# Mutating a minibinder against a metallo-beta-lactamase domain

The target is metallo-beta-lactamase domain-containing protein 1 from Actinomycetes.

Target sequence: MPTVDILFEGYLRGSDERHIGSTVSLVRDGDAVVVIDPGLVPNHAAILDPLEACDVQAEQVTDVVFSHHHPDHTLNAALFPPARFHDHWAIYQGDLWESRPAEGFAISPDITLIETPGHSPQAVTRSSCGCRRPP

Starting binder: GYLVLWANMPVKGKKEKVIFINPDKKPGQTEEEIDAEILRVAKAARRKIAKREPVKIKEIIKLAKNTALAVLVDDPDNQ

In silico complex, binder last:
Amino acid sequence: MPTVDILFEGYLRGSDERHIGSTVSLVRDGDAVVVIDPGLVPNHAAILDPLEACDVQAEQVTDVVFSHHHPDHTLNAALFPPARFHDHWAIYQGDLWESRPAEGFAISPDITLIETPGHSPQAVTRSSCGCRRPP
Amino acid sequence: GYLVLWANMPVKGKKEKVIFINPDKKPGQTEEEIDAEILRVAKAARRKIAKREPVKIKEIIKLAKNTALAVLVDDPDNQ
Repeated sequence: MPTVDILFEGYLRGSDERHIGSTVSLVRDGDAVVVIDPGLVPNHAAILDPLEACDVQAEQVTDVVFSHHHPDHTLNAALFPPARFHDHWAIYQGDLWESRPAEGFAISPDITLIETPGHSPQAVTRSSCGCRRPP
Repeated sequence: GYLVLWANMPVKGKKEKVIFINPDKKPGQTEEEIDAEILRVAKAARRKIAKREPVKIKEIIKLAKNTALAVLVDDPDNQ
């Protein structure tokens, strides 16, 4: 049965909120060892030390999930080289990639990926940021 | 959009159907706005899950400021 642990609680702080850390999570289900959003953190120990406290070595991580396509969620994925890396449209492992929709993909019998849309385009009533040639 | 995890997890010692949600933090975002974004994502995921299993959101359990479990229960009358 899957369990979840927060490895690092992210932040957005400093003057004009320019200092960012990713919330990094661990989900386990039997042989599946899943790290979610191993992104920007102050140093590698911020991910690896909490992971070791959960009795997990980096080499035991089987899957990495990127919930979002921002670099602040992905920059430390290299800590887990044998893992399958998941985004919305592909799995990456080593130098291989395989196209597949994330929607409905089972990482384990009890863990399934779901794609959620952002705001509907119909909710955008103003195109002010669509300026193509500023004066 | 976000990828979220639909899973069965122990919640307060009971096996529950959950959605694990971890949206971005944004500059100037209040805790109320973060909570609203968590709920919006949970509702979107619930709608997709409900195409296969009629469920509704029972509660939201915060794991961190921007991370939560949305606990689902069966809703056989939900369309």

All structures and binding effects here are computed estimates, which only experiments could confirm.

## The first strand and the loops

Round 1 gives the binder aspartate in place of both Leu5 and Asn8, and computed binding goes down sharply. Leu5 sits in the binder's first strand, among target Val27, Ile36, Ile111 and Leu113. Aspartate there loses this packing and lies near the negative target Asp110, and the binder shifts. Charge probably suits this hydrophobic patch poorly.

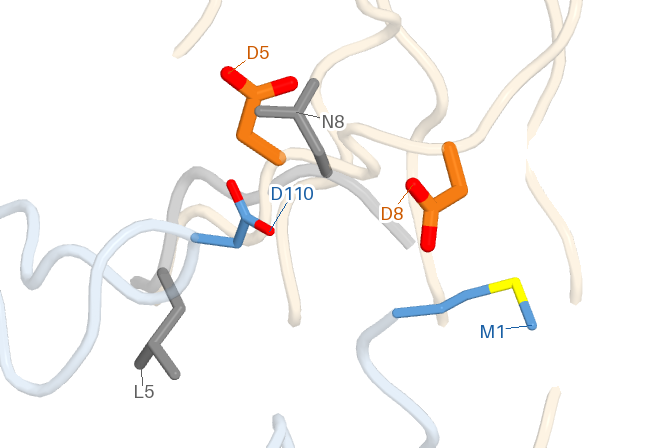
Aspartate in place of Leu5 and Asn8 near target Met1 and Asp110, with the old binder overlaid on the new pose (old side chains gray, new orange, target blue). Here and below, any dashes link polar atoms that lie close in one sampled model; only those that persist from model to model count as bonds in the text.

Round 2, with glycine in place of Leu5 and glutamate in place of Lys65, comes out far behind the start in the prediction. Binder loop position 65 keeps its backbone hydrogen bond to target Glu9, while glycine leaves the hydrophobic patch empty. Losing the leucine seems costly even without a charge replacing it.

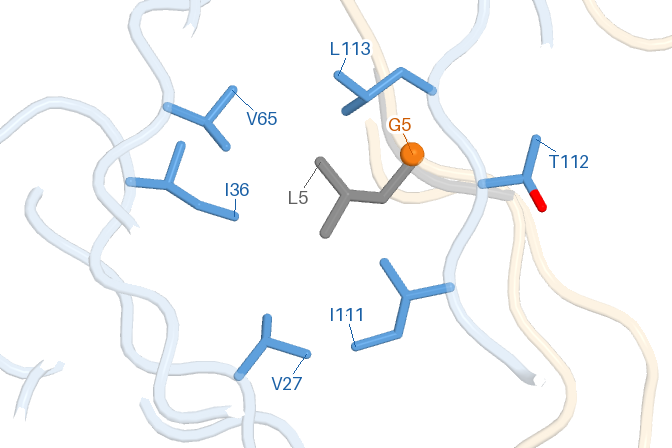
Glycine in place of Leu5, with target Val27, Ile36, Ile111 and Leu113.

Round 3 puts arginine in place of Asn22 and histidine in place of both Ala45 and Lys65. Predicted binding is about unchanged. The loop arginine forms a salt bridge with target Asp37, and the histidine side chains hydrogen-bond to target Thr116 and Glu9. Some first-strand packing is lost, perhaps offsetting these gains.

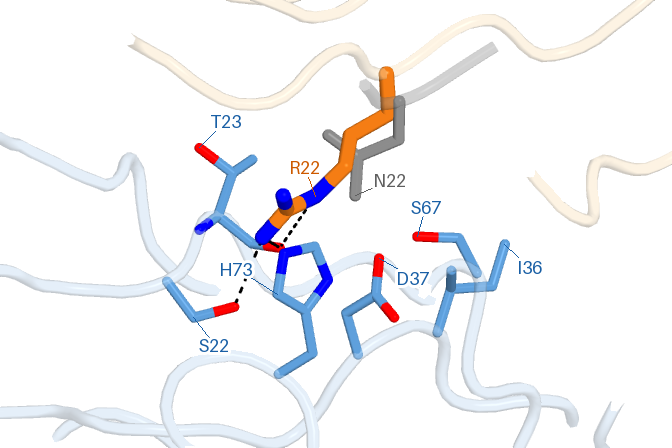
Arginine in place of Asn22, with target Ser22, Thr23, Asp37 and His73.

Round 4 tries phenylalanine in place of Asn22 and glutamate in place of Asp24, and computed binding stays about level. This binder loop gives up hydrogen bonds to target Thr23, Asp37, His68, His70 and His73, while phenylalanine settles against target Ile36 and Ser67. Packing may compensate for the polar contacts.

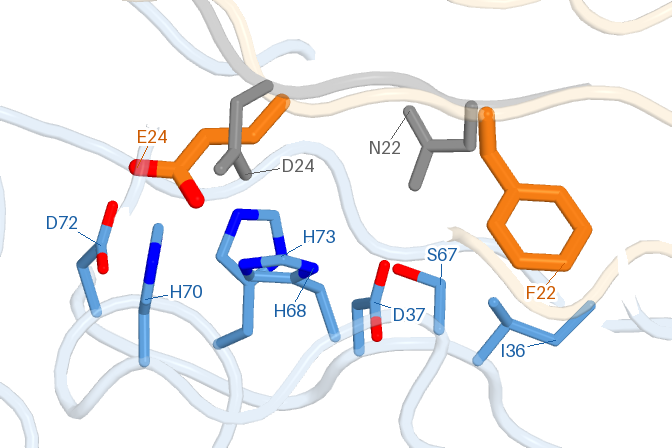
Phenylalanine in place of Asn22 and glutamate in place of Asp24, with target Ile36, Ser67 and His73.

## Side chains along the first strand

With tryptophan in place of Leu3 and histidine in place of Lys65, round 5 is expected to give a weaker binder. Tryptophan keeps several of leucine's neighbors but loses the backbone hydrogen bond to target Ser67. Since the histidine appears tolerated in round 3, the bulky ring is the likelier cause.

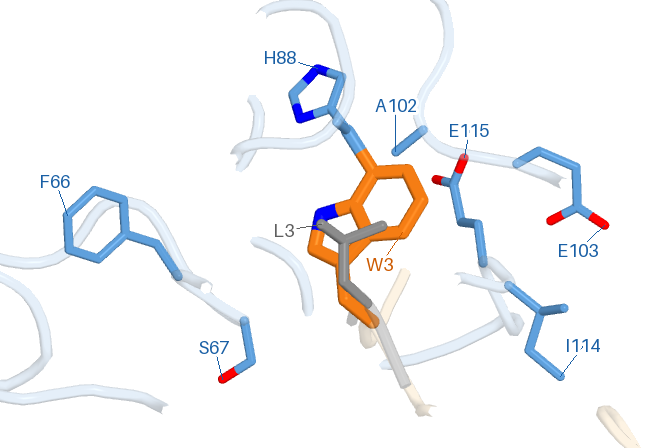
Tryptophan in place of Leu3, with target Ser67, His88 and Ala102.

Round 6 pairs phenylalanine in place of Leu5 with arginine in place of Pro27, and predicted binding is weaker. Phenylalanine touches the same residues as leucine, while the loop arginine trades target Leu12 for Glu17 and Arg18. The contacts do not reveal which mutation is responsible.

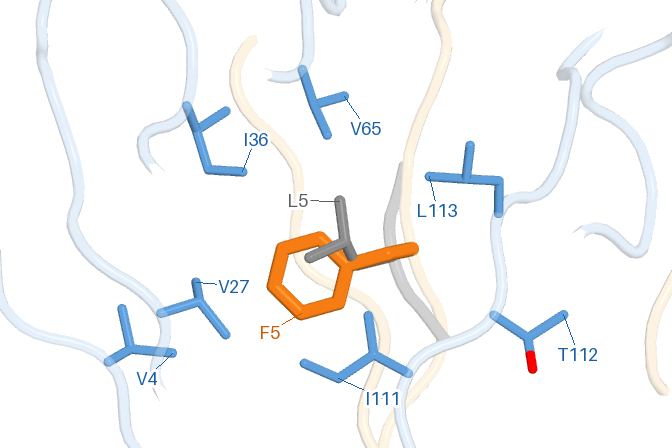
Phenylalanine in place of Leu5, with target Val27, Ile36, Ile111 and Leu113.

Round 7 puts leucine in place of Ala7, proline in place of Lys15 and serine in place of Ala64. Computed binding goes up, and this design replaces the start as the running best. Alanine touches only target Ile111, whereas leucine also reaches target Val27. Proline and serine keep the old partners, target Met1 and Glu9. Added hydrophobic packing is a plausible reason, though no mutation is tested alone.

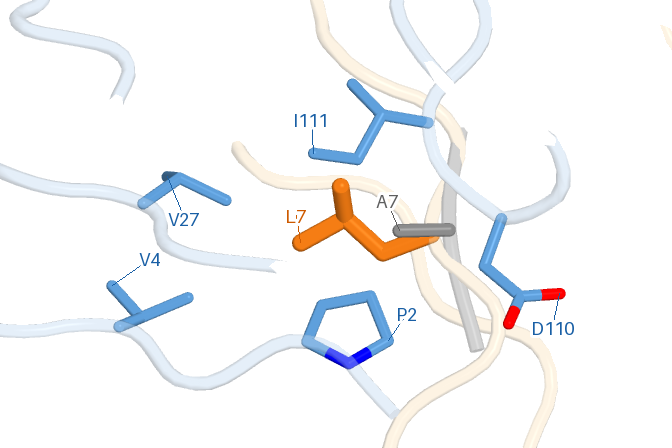
Leucine in place of Ala7, with target Val27 and Ile111.

Built on that design, round 8 adds glutamate in place of Leu3 and tyrosine in place of Leu63. The pair is computed to be strongly unfavorable. Tyrosine gains contact with target Val4. Glutamate keeps the backbone bond to target Ser67 but packs less and approaches target Glu115, suggesting charge repulsion.

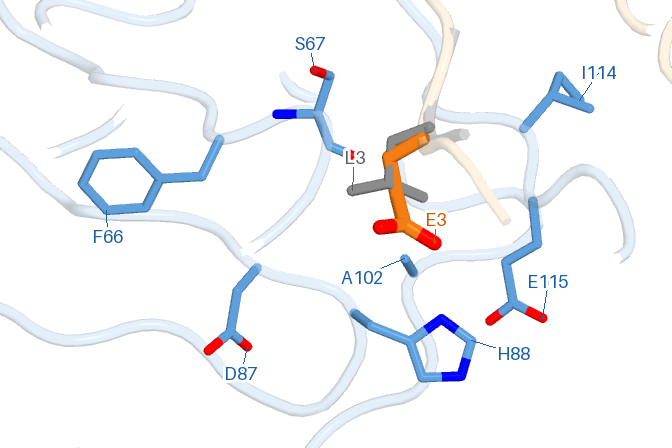
Glutamate in place of Leu3, with target Ser67, His88 and Glu115.

## Around target Ile114 and Thr116

Round 9 combines isoleucine in place of Val4, serine in place of Ala45 and asparagine in place of Lys48. It comes out behind in the prediction. Isoleucine loses valine's packing against target Thr116. On the binder's helix, serine gains a hydrogen bond to that threonine, but asparagine cannot keep lysine's salt bridge to target Glu103. Either loss could matter.

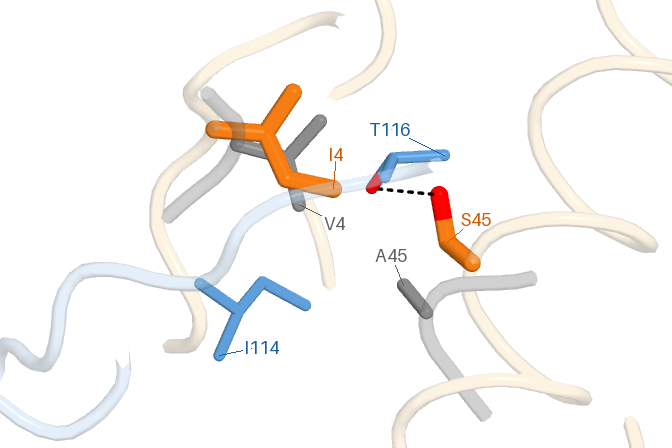
Isoleucine in place of Val4 and serine in place of Ala45, with target Ile114 and Thr116.

Round 10 has glycine in place of Val4, asparagine in place of Phe20 and tyrosine in place of Asn22. Predicted binding is much weaker. Glycine retains only its backbone bond to target Ile114. On the binder's second strand, Phe20 covers target Val4, Ser25 and Ile36, a surface asparagine hardly reaches. Tyrosine drops the hydrogen bond to target Asp37. These losses probably add up.

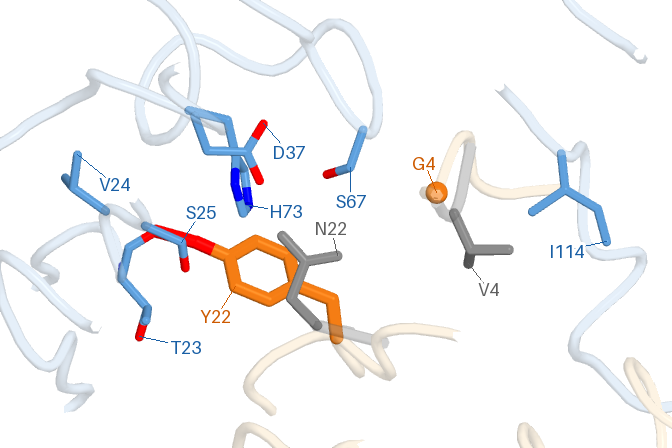
Glycine in place of Val4 and tyrosine in place of Asn22, with target Ser25, Asp37 and Ile114.

In round 11, with valine in place of Tyr2, proline in place of Lys25 and leucine in place of Ile49, computed binding goes down. The three positions still rest against target His68, Leu12 and Ile114, respectively, so the contacts leave the decline unexplained.

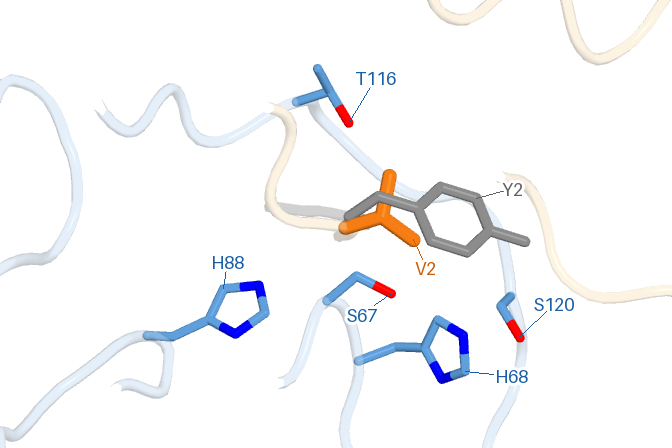
Valine in place of Tyr2, with target His68 and Thr116.

Round 12 tries phenylalanine in place of Trp6 and leucine in place of Lys25. It comes out ahead in the prediction and becomes the running best. The smaller ring preserves tryptophan's contacts with target Thr112 and Ile114. Where the loop lysine touches just target Leu12, leucine also covers target Gly10 and Tyr11. That broader nonpolar contact may help, but the two effects cannot be separated.

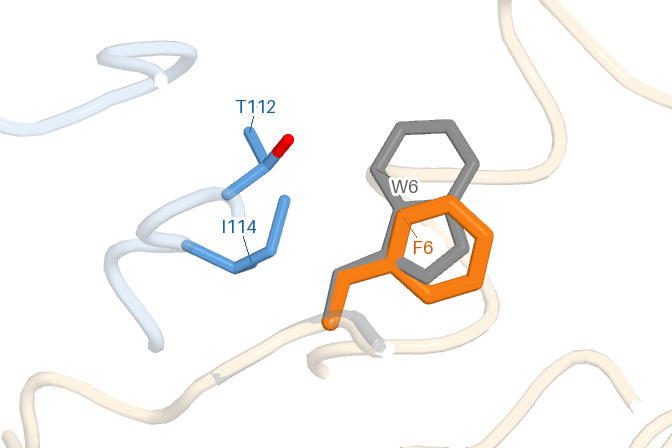
Phenylalanine in place of Trp6, with target Thr112 and Ile114.

## The strand pairing and the target's N-terminal end

Round 13 places histidine in place of Leu7, phenylalanine in place of Ala45 and asparagine in place of Leu63. The result is expected to be a far weaker binder. Its position on the target is too uncertain to read contacts from. The two leucines touch target Ile111 and Ile6 in the running best, so polar replacements might fit poorly, or the ring might crowd the helix.

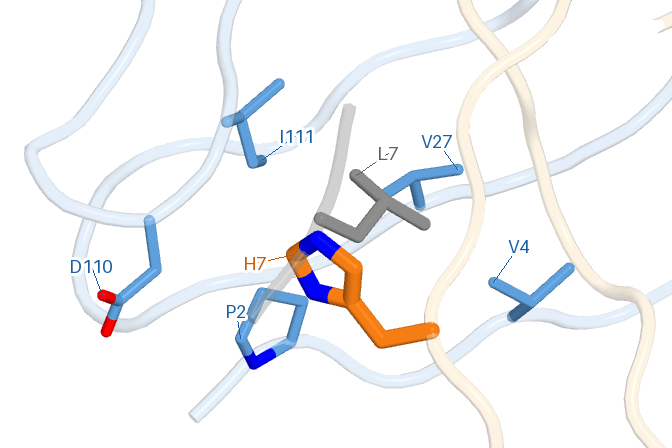
Histidine in place of Leu7, overlaid on the earlier design's pose, with target Val27 and Ile111.

With threonine in place of Val4 and isoleucine in place of Met9 in round 14, computed binding goes down steeply. Threonine is about valine's size, but exchanges packing against target Ile114 and Thr116 for hydrogen bonds. Isoleucine loses target Val4, and binder Val41 and Ala44 lose target Thr116. The new bonds apparently do not repay the lost packing.

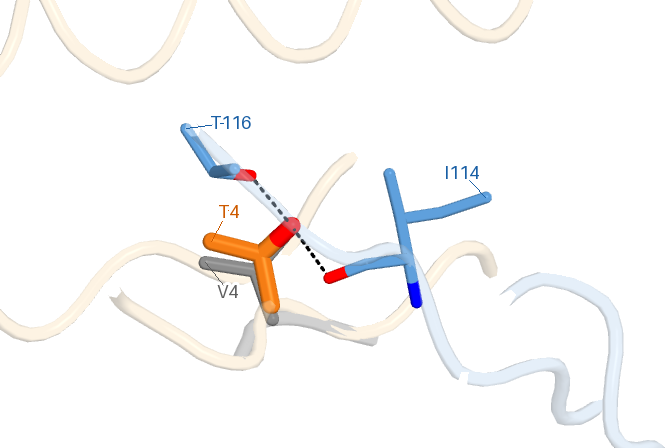
Threonine in place of Val4, with target Ile114 and Thr116.

Round 15, tyrosine in place of both Met9 and Pro27, is computed to be unfavorable. Binder Tyr9 keeps target Pro2 but trades target Val4 for Met1, while binder Tyr27 leans on target Glu17. Flexible methionine may reach that valine more easily than either replacement tried.

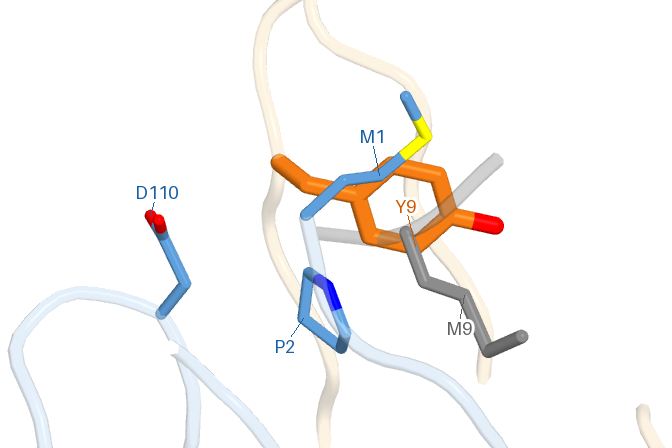
Tyrosine in place of Met9 near target Met1 and Pro2, with the old binder overlaid on the new pose.

Round 16 puts tyrosine in place of Phe6 and proline in place of Lys65. Predicted binding is essentially the same, and neither is kept. Tyrosine makes phenylalanine's contacts, while proline replaces a backbone hydrogen bond to target Glu9 with packing. Both positions seem to allow some latitude.

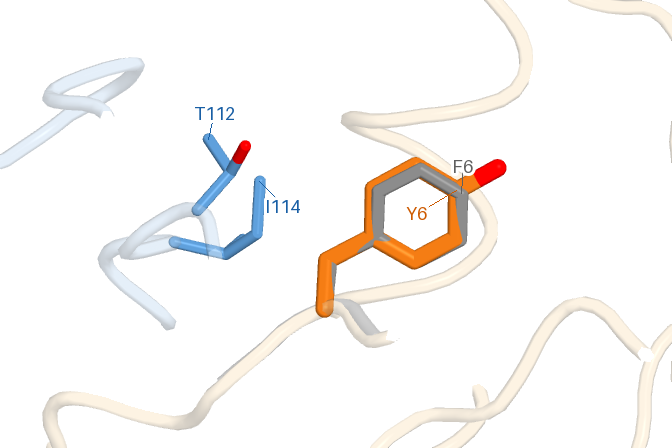
Tyrosine in place of Phe6, with target Thr112 and Ile114.

Round 17 brings lysine in place of Asn8, tyrosine in place of Asn66 and phenylalanine in place of Thr67, and comes out far behind in the prediction. Lysine and phenylalanine keep the contacts with target Asp110 and Ile6. Tyrosine loses the loop's hydrogen bond to target Thr23, and binder Asn22 loses its bond to target Asp37. Disturbed loops may contribute, though the size of the drop is unexplained.

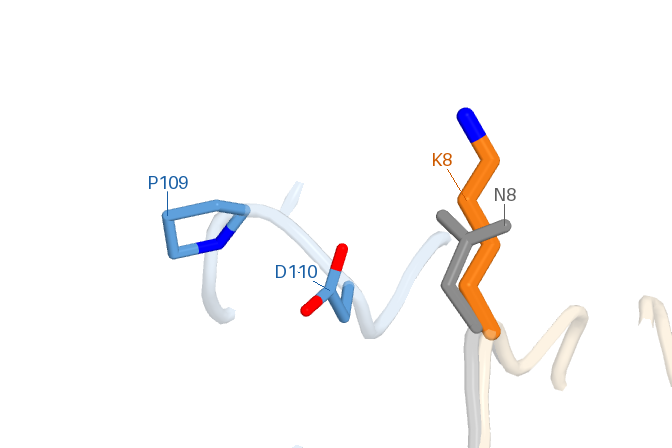
Lysine in place of Asn8, with target Pro109 and Asp110.

## The whole interface

The best design overall comes from round 12, and its predicted binding is much stronger than the start's, with a confidently modelled interface. It carries phenylalanine in place of Trp6, leucine in place of Ala7 and Lys25, proline in place of Lys15 and serine in place of Ala64.

Final binder: GYLVLFLNMPVKGKPEKVIFINPDLKPGQTEEEIDAEILRVAKAARRKIAKREPVKIKEIIKLSKNTALAVLVDDPDNQ

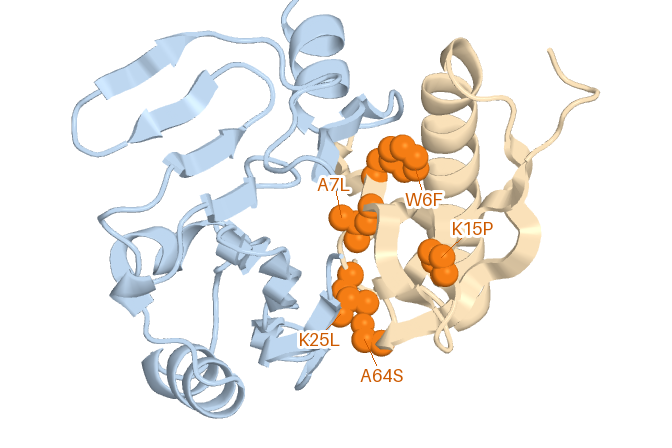
The final complex, with the target pale blue, the binder pale orange and side chains that differ from the start as orange spheres.

The predictions favor a binder whose first strand pairs, backbone to backbone, with target Asp110, Thr112, Ile114 and Thr116. Along that binder strand they favor leucine at 3 and 5, valine at 4, an aromatic ring at 6, leucine at 7 and methionine at 9. Binder Phe20 and Leu25 extend the packing, while Lys48 and Asn66 supply polar links to target Glu103 and Thr23. Binder position 65 looks permissive, and 22 partly so.

Because the mutations come in groups, each preference is an inference. Together, the predictions argue against negative charge or bulky rings at binder positions 3 and 5, glycine at 4 or 5, and trading the first strand's hydrophobic packing for extra hydrogen bonds.